A tyrosine on a strand of the target, the preprotein translocase subunit SecB from Companilactobacillus, lay against two helices of an 80-residue minibinder. Around it, the site comprised the rest of that strand, a largely hydrophobic helical surface and a cluster of charged residues.

Target sequence: MKLNGYSIKDLEYTKEKNRLEKYDSGFQYSPSVGVDFKENKSIVTLKISLKDGSSRFGVKLVIQGQFDISESLSKSGEDAIAEAMFVNGTAILFPYARSVISMITGLDSSSTVLLPTINTTELWENYSDKSKNNGK

Starting binder sequence: SPEFPPDMSKKESLSLIGLTVRMLSRVGKEDRRSARRMAMELRPILNQFEADNDLSDPEVQAMFDEVNAELSALEAELNQ

This is the structural model for those sequences.
């Protein structure tokens, strides 16, 4: 698989109490995958939300990557393709997301935040269960 | 200190800084002091981008000029 480009679709930083109440505590990661099986292309989306442990600020980031599916992978079943794009695409996007969050929080000198490691296989298992239940 | 994400293109980097400027404008409506402090930290990031990158591509130069103008306007507003 090959990353062709990525973009930041949304970026929020807030210290406003009423907005912070809508944030879940800690770090929330919500990757998703879309696959065009005819064109062998995929879009991987990584949504991140975090609320500072002291509840002094919140950050939201949506980052999206466009990928080509290799010819060899394209011969696999649809679930195997979706899993590979999700797992590997999230792993490729995550360092970018980590750097963006570090930059944004570092602008506020009291609050530099480094995203913790993630388990992309576990994230896939949770995502694929929801997708099957939701018909996605 | 924060750095630009690795492997970002020039256009992607400028897009991120522009999004950050517009985000800080929103922060400034509710917390002017924090927005001012964050804008002060963003300025050297944009300056370092300019120093480190070839801007001869007219589209990249136009994006840089727009982002720089937006940040300058934000700085002026926050420092009143």
């Amino acid at each position: 698989m090959k990353l062709n480009g990525y973009s930041i679709k949304d970026l929020e930083y807030t210290k406003e109490k009423n907005r912070l109440e809508k944030y879940d505590s800690g770090f929330q990661y919500s990757p998703s995958v879309g696959v065009d099986f005819k064109e062998n292309k995929s879009i991987v989306t990584l949504k991140i939300s975090l609320k500072d442990g002291s509840s002094r600020f919140g950050v939201k980031l949506v980052i999206q990557g466009q990928f080509d599916i290799s010819e060899s992978l394209s011969k696999s079943g649809e679930d195997a393709i979706a899993e590979a794009m999700f797992v590997n695409g999230t792993a490729i996007l995550f360092p970018y997301a980590r750097s963006v969050i570090s930059m944004i929080t570092g602008l506020d000198s009291s609050s530099t935040v480094l995203l913790p490691t993630i388990n992309t296989t576990e994230l896939w298992e949770n995502y694929s269960d929801k997708s099957k239940n939701n018909g996605k | 200190s924060p750095e630009f994400p690795p492997d970002m293109s020039k256009k992607e980097s400028l897009s991120l800084i522009g999004l950050t400027v517009r985000m800080l404008s929103r922060v400034g409506k509710e917390d002017r002091r924090s927005a001012r402090r964050m804008a002060m930290e963003l300025r050297p990031i944009l300056n370092q981008f300019e120093a480190d990158n070839d801007l001869s591509d007219p589209e990249v130069q136009a994006m840089f000029d727009e982002v720089n103008a937006e940040l300058s306007a934000l700085e002026a507003e926050l420092n009143q």

All structures were generated by modelling, and all effects on binding were predicted from them rather than measured. Mutations were made in the binder, and each mutant was compared with the parent sequence, meaning the best design at that point.

## Mutant 1: Leu19Tyr

Leu19, in the binder's first helix, rested against target Ile8. The Leu19Tyr mutant was predicted to bind less strongly than the parent sequence. Tyrosine kept that contact, reached target Leu11 and hydrogen-bonded to the backbone of target Lys9, so the contacts did not explain the decline.

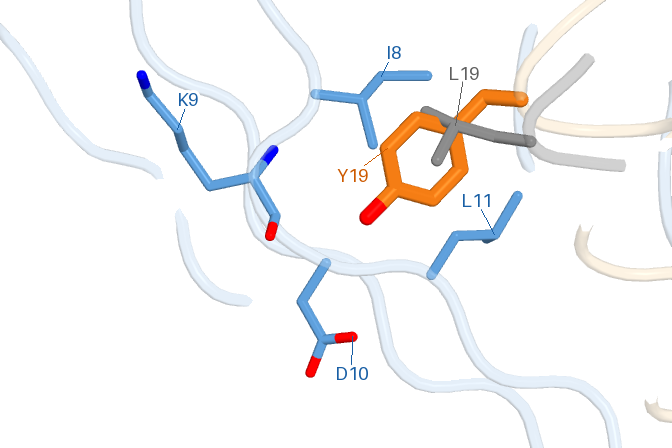
Leu19Tyr beside target Ile8, Lys9, Asp10 and Leu11, with the old side chain gray, the new one orange and target residues blue. Here and below, any dashes link polar atoms that lie close in one sampled model; the text counts only contacts that most of the models share.

## Mutant 2: Arg37Leu

Arg37, in the second helix, formed a salt bridge with target Asp108 while lying near the like charge of target Lys15. Computed binding of Arg37Leu was far weaker than that of the parent sequence. No reliable pose emerged, but losing the charge pair probably outweighed any relief from repulsion.

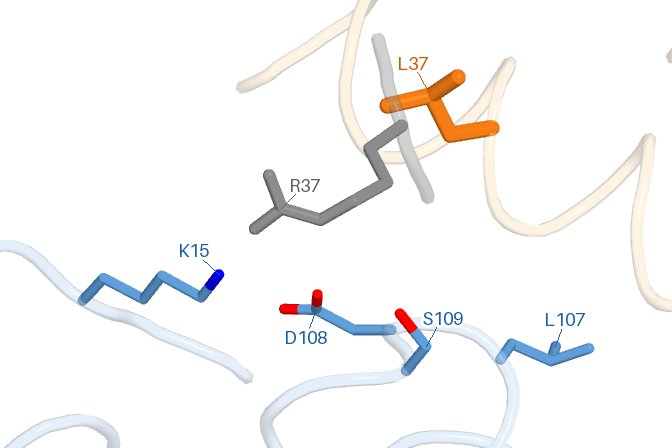
Arg37Leu with target Lys15, Leu107 and Asp108.

## Mutant 3: Glu30Arg

Glu30, in the first helix, lay against target Glu16 and formed a salt bridge with target Arg19. Glu30Arg greatly decreased the predicted affinity. Arginine paired with target Glu16 instead, while binder Val27 lost target Tyr13 and binder Ser34 lost its hydrogen bond to target Lys15. The long cation may have unsettled its neighbors.

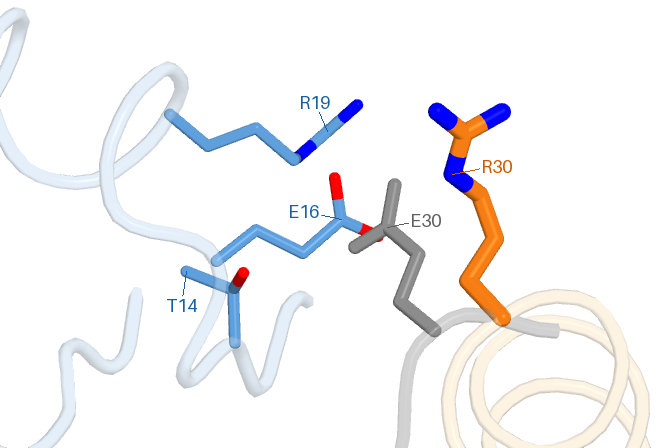
Glu30Arg with target Thr14, Glu16 and Arg19.

## Mutant 4: Ser34Lys

Ser34, in the second helix, hydrogen-bonded to target Lys15. Given Ser34Lys, modelled binding dropped sharply. The mutant could not be placed with confidence, although repulsion between the two lysines was a plausible cause.

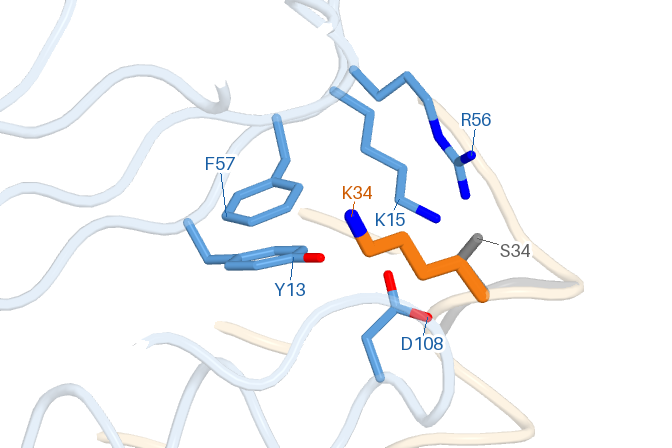
Ser34Lys laid onto the parent pose, near target Tyr13, Lys15 and Asp108.

## Mutant 5: Pro6Phe

Pro6, in the binder's N-terminal loop, only grazed target Tyr6, Tyr96 and Ser99. With Pro6Phe, the binder was expected to bind far less avidly. Its pose was uncertain; the loop may have needed the rigidity of proline or lacked room for an aromatic ring.

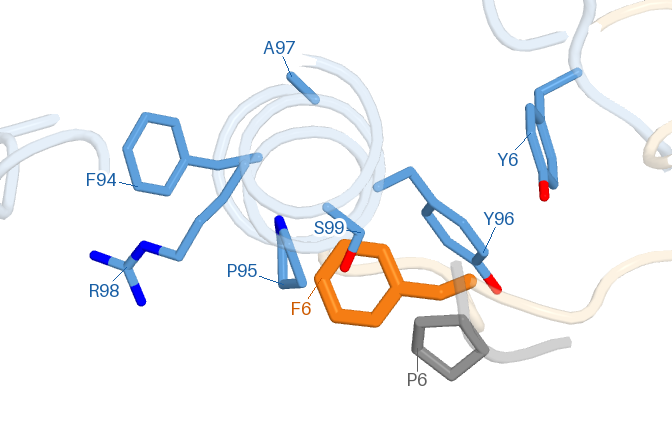
Pro6Phe laid onto the parent pose, near target Tyr6, Tyr96 and Ser99.

## Mutant 6: Arg26Met

Arg26, in the first helix, hydrogen-bonded to the backbone of target Leu11. Arg26Met showed greatly reduced predicted binding. No dependable pose was obtained, but a methionine side chain cannot donate that bond, so an anchor to the strand was probably lost.

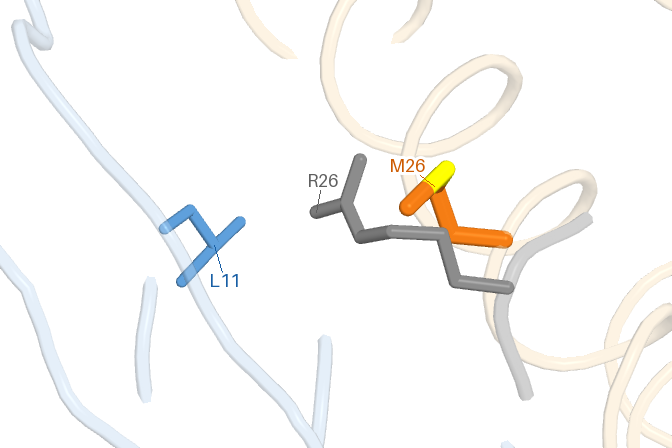
Arg26Met with target Leu11.

## Mutant 7: Asp7Gly

Asp7, in the loop, made marginal contact with target Tyr6 and Tyr96. The Asp7Gly mutant was predicted to bind more strongly and became the parent sequence. Glycine merely brushed target Tyr96, so contacts did not account for the gain. Greater backbone freedom or removal of the charge may have helped the loop settle.

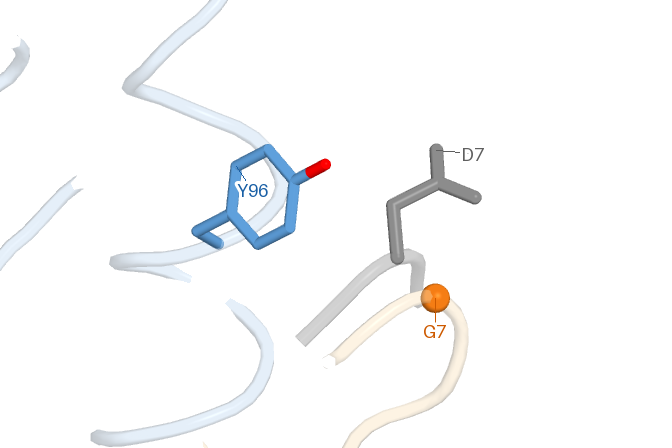
Asp7Gly with target Tyr96.

## Mutant 8: Arg37Ser

Binder Arg37 still paired with target Asp108, close to target Lys15. Computed binding of Arg37Ser was weaker than that of the parent sequence. Serine scarcely reached target Leu107, and binder Pro5 lost contact with target Met103. As with leucine, the missing salt bridge was the likely cost.

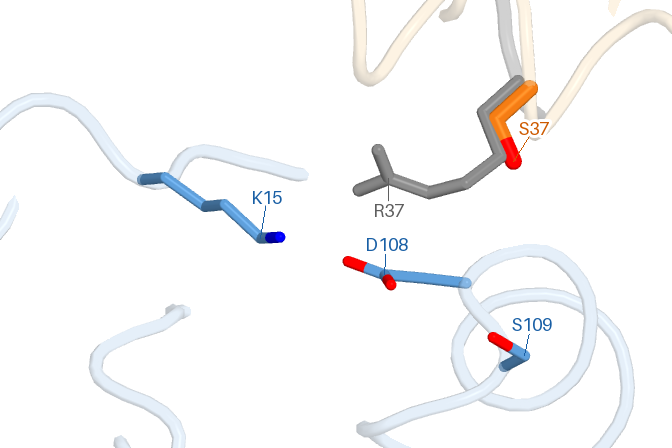
Arg37Ser with target Lys15, Asp108 and Ser109.

## Mutant 9: Glu41Asn

Glu41, in the second helix, leaned on target Leu107. Glu41Asn increased the predicted affinity and was carried forward. Asparagine kept the contact and added a hydrogen bond to the backbone of Leu107, plausibly because its amide can donate where a carboxylate cannot. Elsewhere, binder Glu12 gained a hydrogen bond to the backbone of target Tyr6 and binder Leu19 reached target Leu11, while binder Glu30 lost a hydrogen bond to target Thr14.

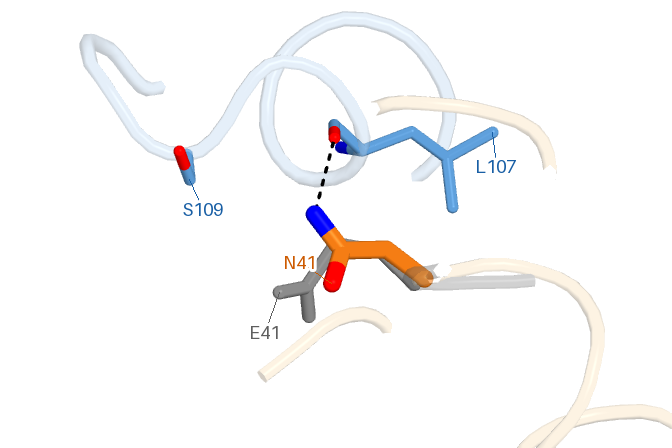
Glu41Asn with target Leu107 and Ser109.

## Mutant 10: Pro5Ile

Pro5, in the loop, sat against target Ser99. Given Pro5Ile, modelled binding stayed about level, and proline was retained. Isoleucine also reached target Val100, but binder Pro2 lost target Gly106, perhaps cancelling the benefit.

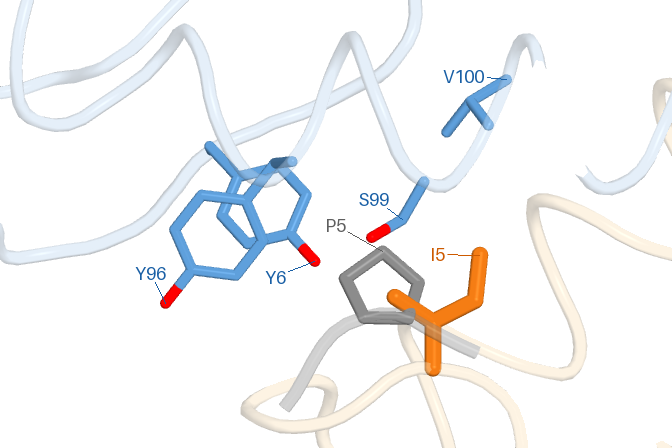
Pro5Ile with target Tyr6, Tyr96, Ser99 and Val100.

## Mutant 11: Val27Phe

Val27, in the first helix, contacted target Tyr13. With Val27Phe, the binder was expected to bind much as before, and valine was kept. The ring extended to target Thr14 and Lys15, and binder Glu30 gained hydrogen bonds to both, while binder Glu12 lost its bond to target Tyr6. Valine apparently supplied enough packing already.

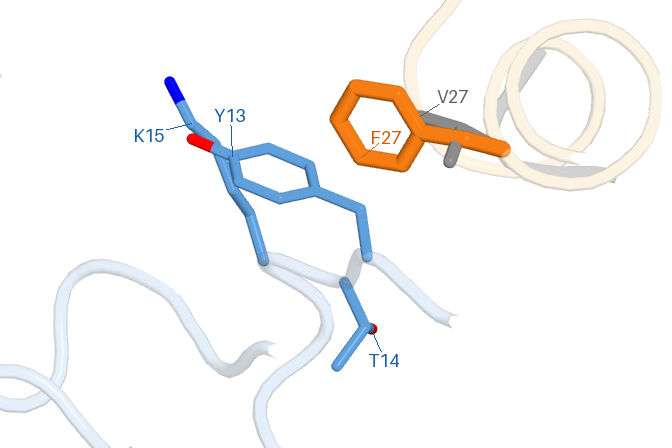
Val27Phe with target Tyr13, Thr14 and Lys15.

## Mutant 12: Glu30Leu and Arg37Phe

Binder Glu30 touched target Glu16 and paired with target Arg19, while binder Arg37 held target Asp108 by both side chain and backbone. The double mutant showed greatly reduced predicted binding. Leu30 hardly reached either partner, and Phe37 only packed against Asp108. Binder Leu19 and Met23 also lost target Leu11 and Glu12, respectively. Hydrophobic residues probably suited this charged region poorly, though the effects of the two were not separated.

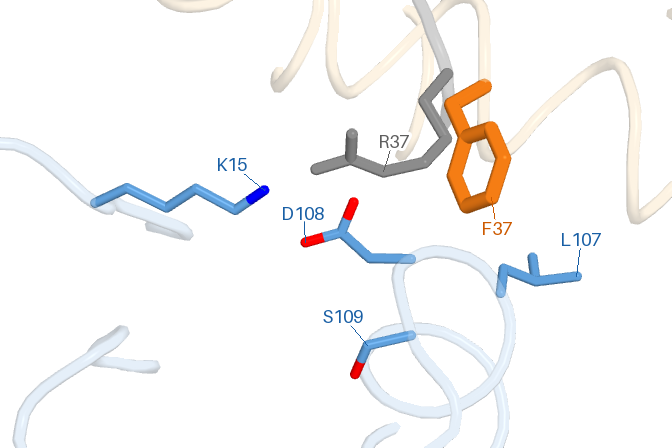
Arg37Phe with target Lys15, Leu107 and Asp108.

## Mutant 13: Phe4Leu and Leu24Ile

Phe4, in the loop, grazed target Met103, and Leu24, in the first helix, had no steady target contact. The double mutant was predicted to bind more strongly and became the parent sequence. Leu4 and Ile24 only brushed target Met103 and Leu107, respectively, but binder Pro6 gained a backbone hydrogen bond to target Tyr6 and settled against target Tyr96. Binder Glu12 lost its bond to target Tyr6, and binder Leu16 and Thr20 lost target Val100 and Ile104, respectively. The benefit seemed indirect and could not be assigned to either mutation.

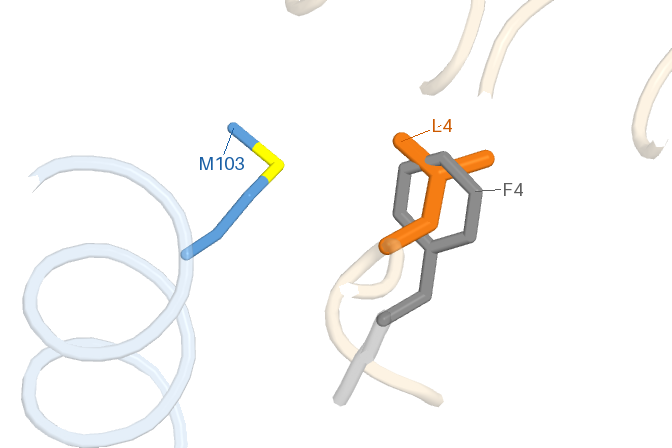
Phe4Leu with target Met103.

## Mutant 14: Leu19Met

Binder Leu19 lay on target Ile8. Computed binding of Leu19Met was roughly on par with that of the parent sequence, which was kept. Methionine touched target Ile8 and Lys9, suggesting that a flexible nonpolar chain fitted here more readily than tyrosine had.

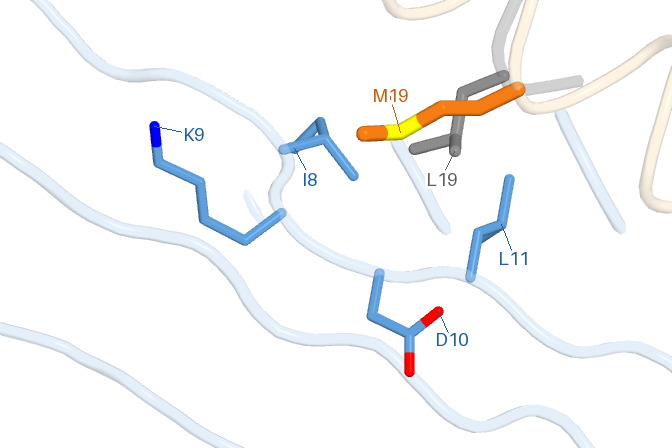
Leu19Met with target Ile8, Lys9, Asp10 and Leu11.

## Mutant 15: Leu4Ile

Binder Leu4 made slight contact with target Met103. Leu4Ile did not appreciably alter the predicted affinity and was not adopted. Isoleucine was equally peripheral, and binder Ile45 lost its contact with Met103. Branching at position 4 appeared to matter little.

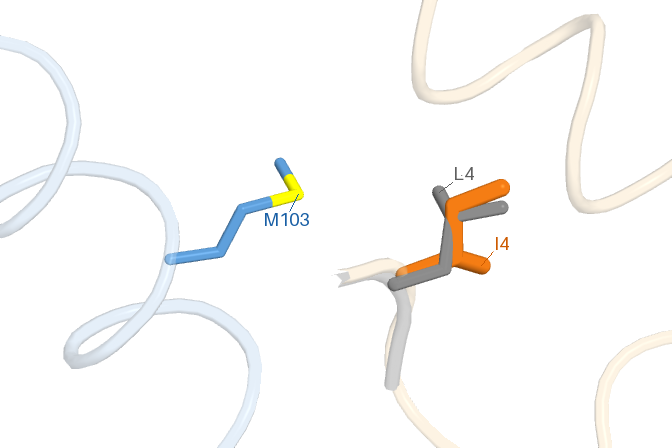
Leu4Ile with target Met103.

## Mutant 16: Met8Gln

Met8, in the loop, rested on target Tyr6. Given Met8Gln, modelled binding held about steady, and methionine remained. Glutamine preserved the contact and hydrogen-bonded to that tyrosine's backbone, a gain possibly offset by the cost of desolvating an amide.

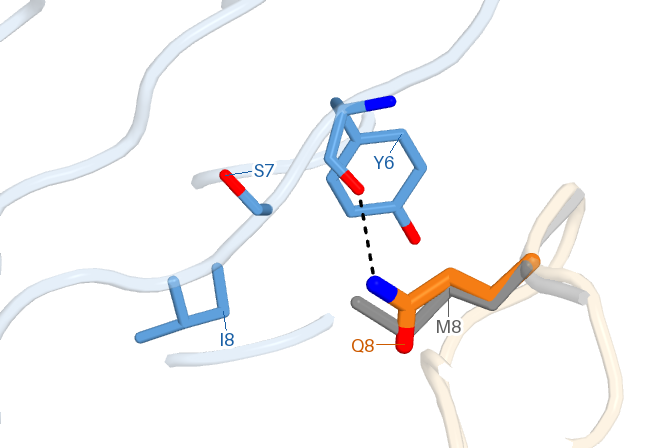
Met8Gln with target Tyr6, Ser7 and Ile8.

## Mutant 17: Glu30Asp

Binder Glu30 contacted target Glu16 and paired with target Arg19. With Glu30Asp, the binder was expected to bind about as avidly, and the parent sequence stood. Aspartate stayed against the like-charged Glu16 and lacked the salt bridge. That bridge therefore seemed dispensable, and the earlier arginine penalty more likely reflected positive charge or bulk.

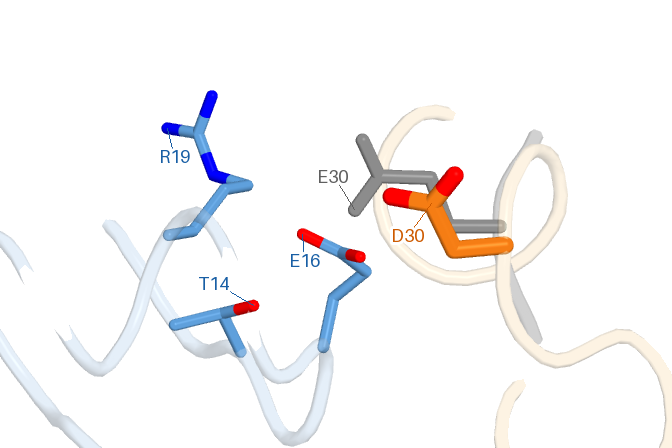
Glu30Asp with target Thr14, Glu16 and Arg19.

## Mutant 18: Glu12Asp and Ser34Glu

Glu12, in the first helix, now only skimmed target Tyr6, while binder Ser34 hydrogen-bonded to target Lys15. The double mutant showed essentially unchanged predicted binding and was set aside. Asp12 grazed target Tyr6 and Ser7. Glu34 formed a salt bridge with target Lys15 but also met the like charge of target Asp108, against which binder Arg37 no longer packed. Attraction and repulsion may have balanced.

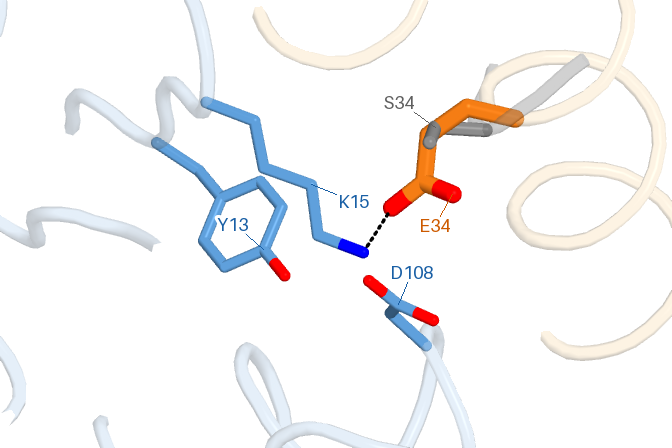
Ser34Glu with target Tyr13, Lys15 and Asp108.

## Mutant 19: Glu3Tyr and Glu12Arg

Glu3, in the loop, lightly touched target Met103, as binder Glu12 did target Tyr6. The double mutant was predicted to bind about as strongly as the parent sequence and was not retained. Tyr3 remained marginal, whereas Arg12 lay against target Tyr6 and Ser7 and hydrogen-bonded to target Gln66 and the Tyr6 backbone. The contacts did not explain the lack of gain.

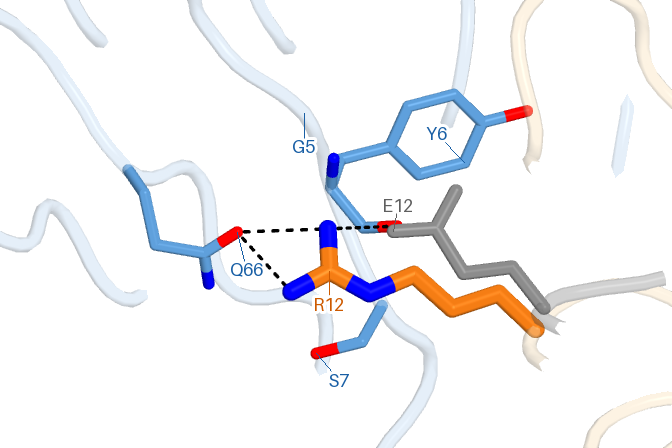
Glu12Arg with target Gly5, Tyr6, Ser7 and Gln66.

## Final design

The best design carried Phe4Leu, Asp7Gly, Leu24Ile and Glu41Asn. Its interface was modelled with confidence, and it was predicted to bind far more strongly than the starting binder.

Final binder sequence: SPELPPGMSKKESLSLIGLTVRMISRVGKEDRRSARRMAMNLRPILNQFEADNDLSDPEVQAMFDEVNAELSALEAELNQ

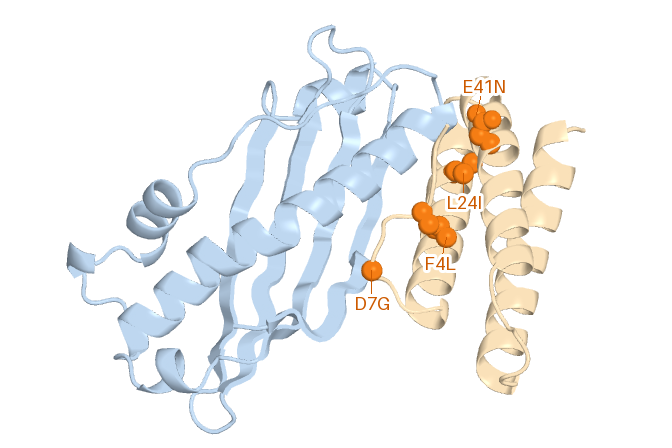
The final complex, with the target pale blue, the binder pale orange and side chains that differ from the start as orange spheres.

## What the predictions favored

The modelled interface rested on a nonpolar core. Binder Leu16 and Leu19 covered target Ile8, while binder Met23, Val27 and Met38 surrounded target Tyr13, although positions 16, 23 and 38 were never varied. Around this core, the predictions favored hydrogen-bond donors facing the target backbone: Arg26 for target Leu11, Asn41 for target Leu107 and Arg37 for target Asp108, whose charge it also matched.

They further favored an acidic residue at binder position 30 and serine at 34, where glutamate was tolerated in a double mutant. In the loop, they preferred proline at 6, glycine at 7 and leucine or isoleucine at 4, tested alongside Ile24 in the first helix. They disfavored positive charge at 30 or 34, loss of arginine at 26 or 37, and aromatic rings at 6 or 19. Extra contacts from binder positions 5, 8, 12 and 27 brought no clear predicted advantage.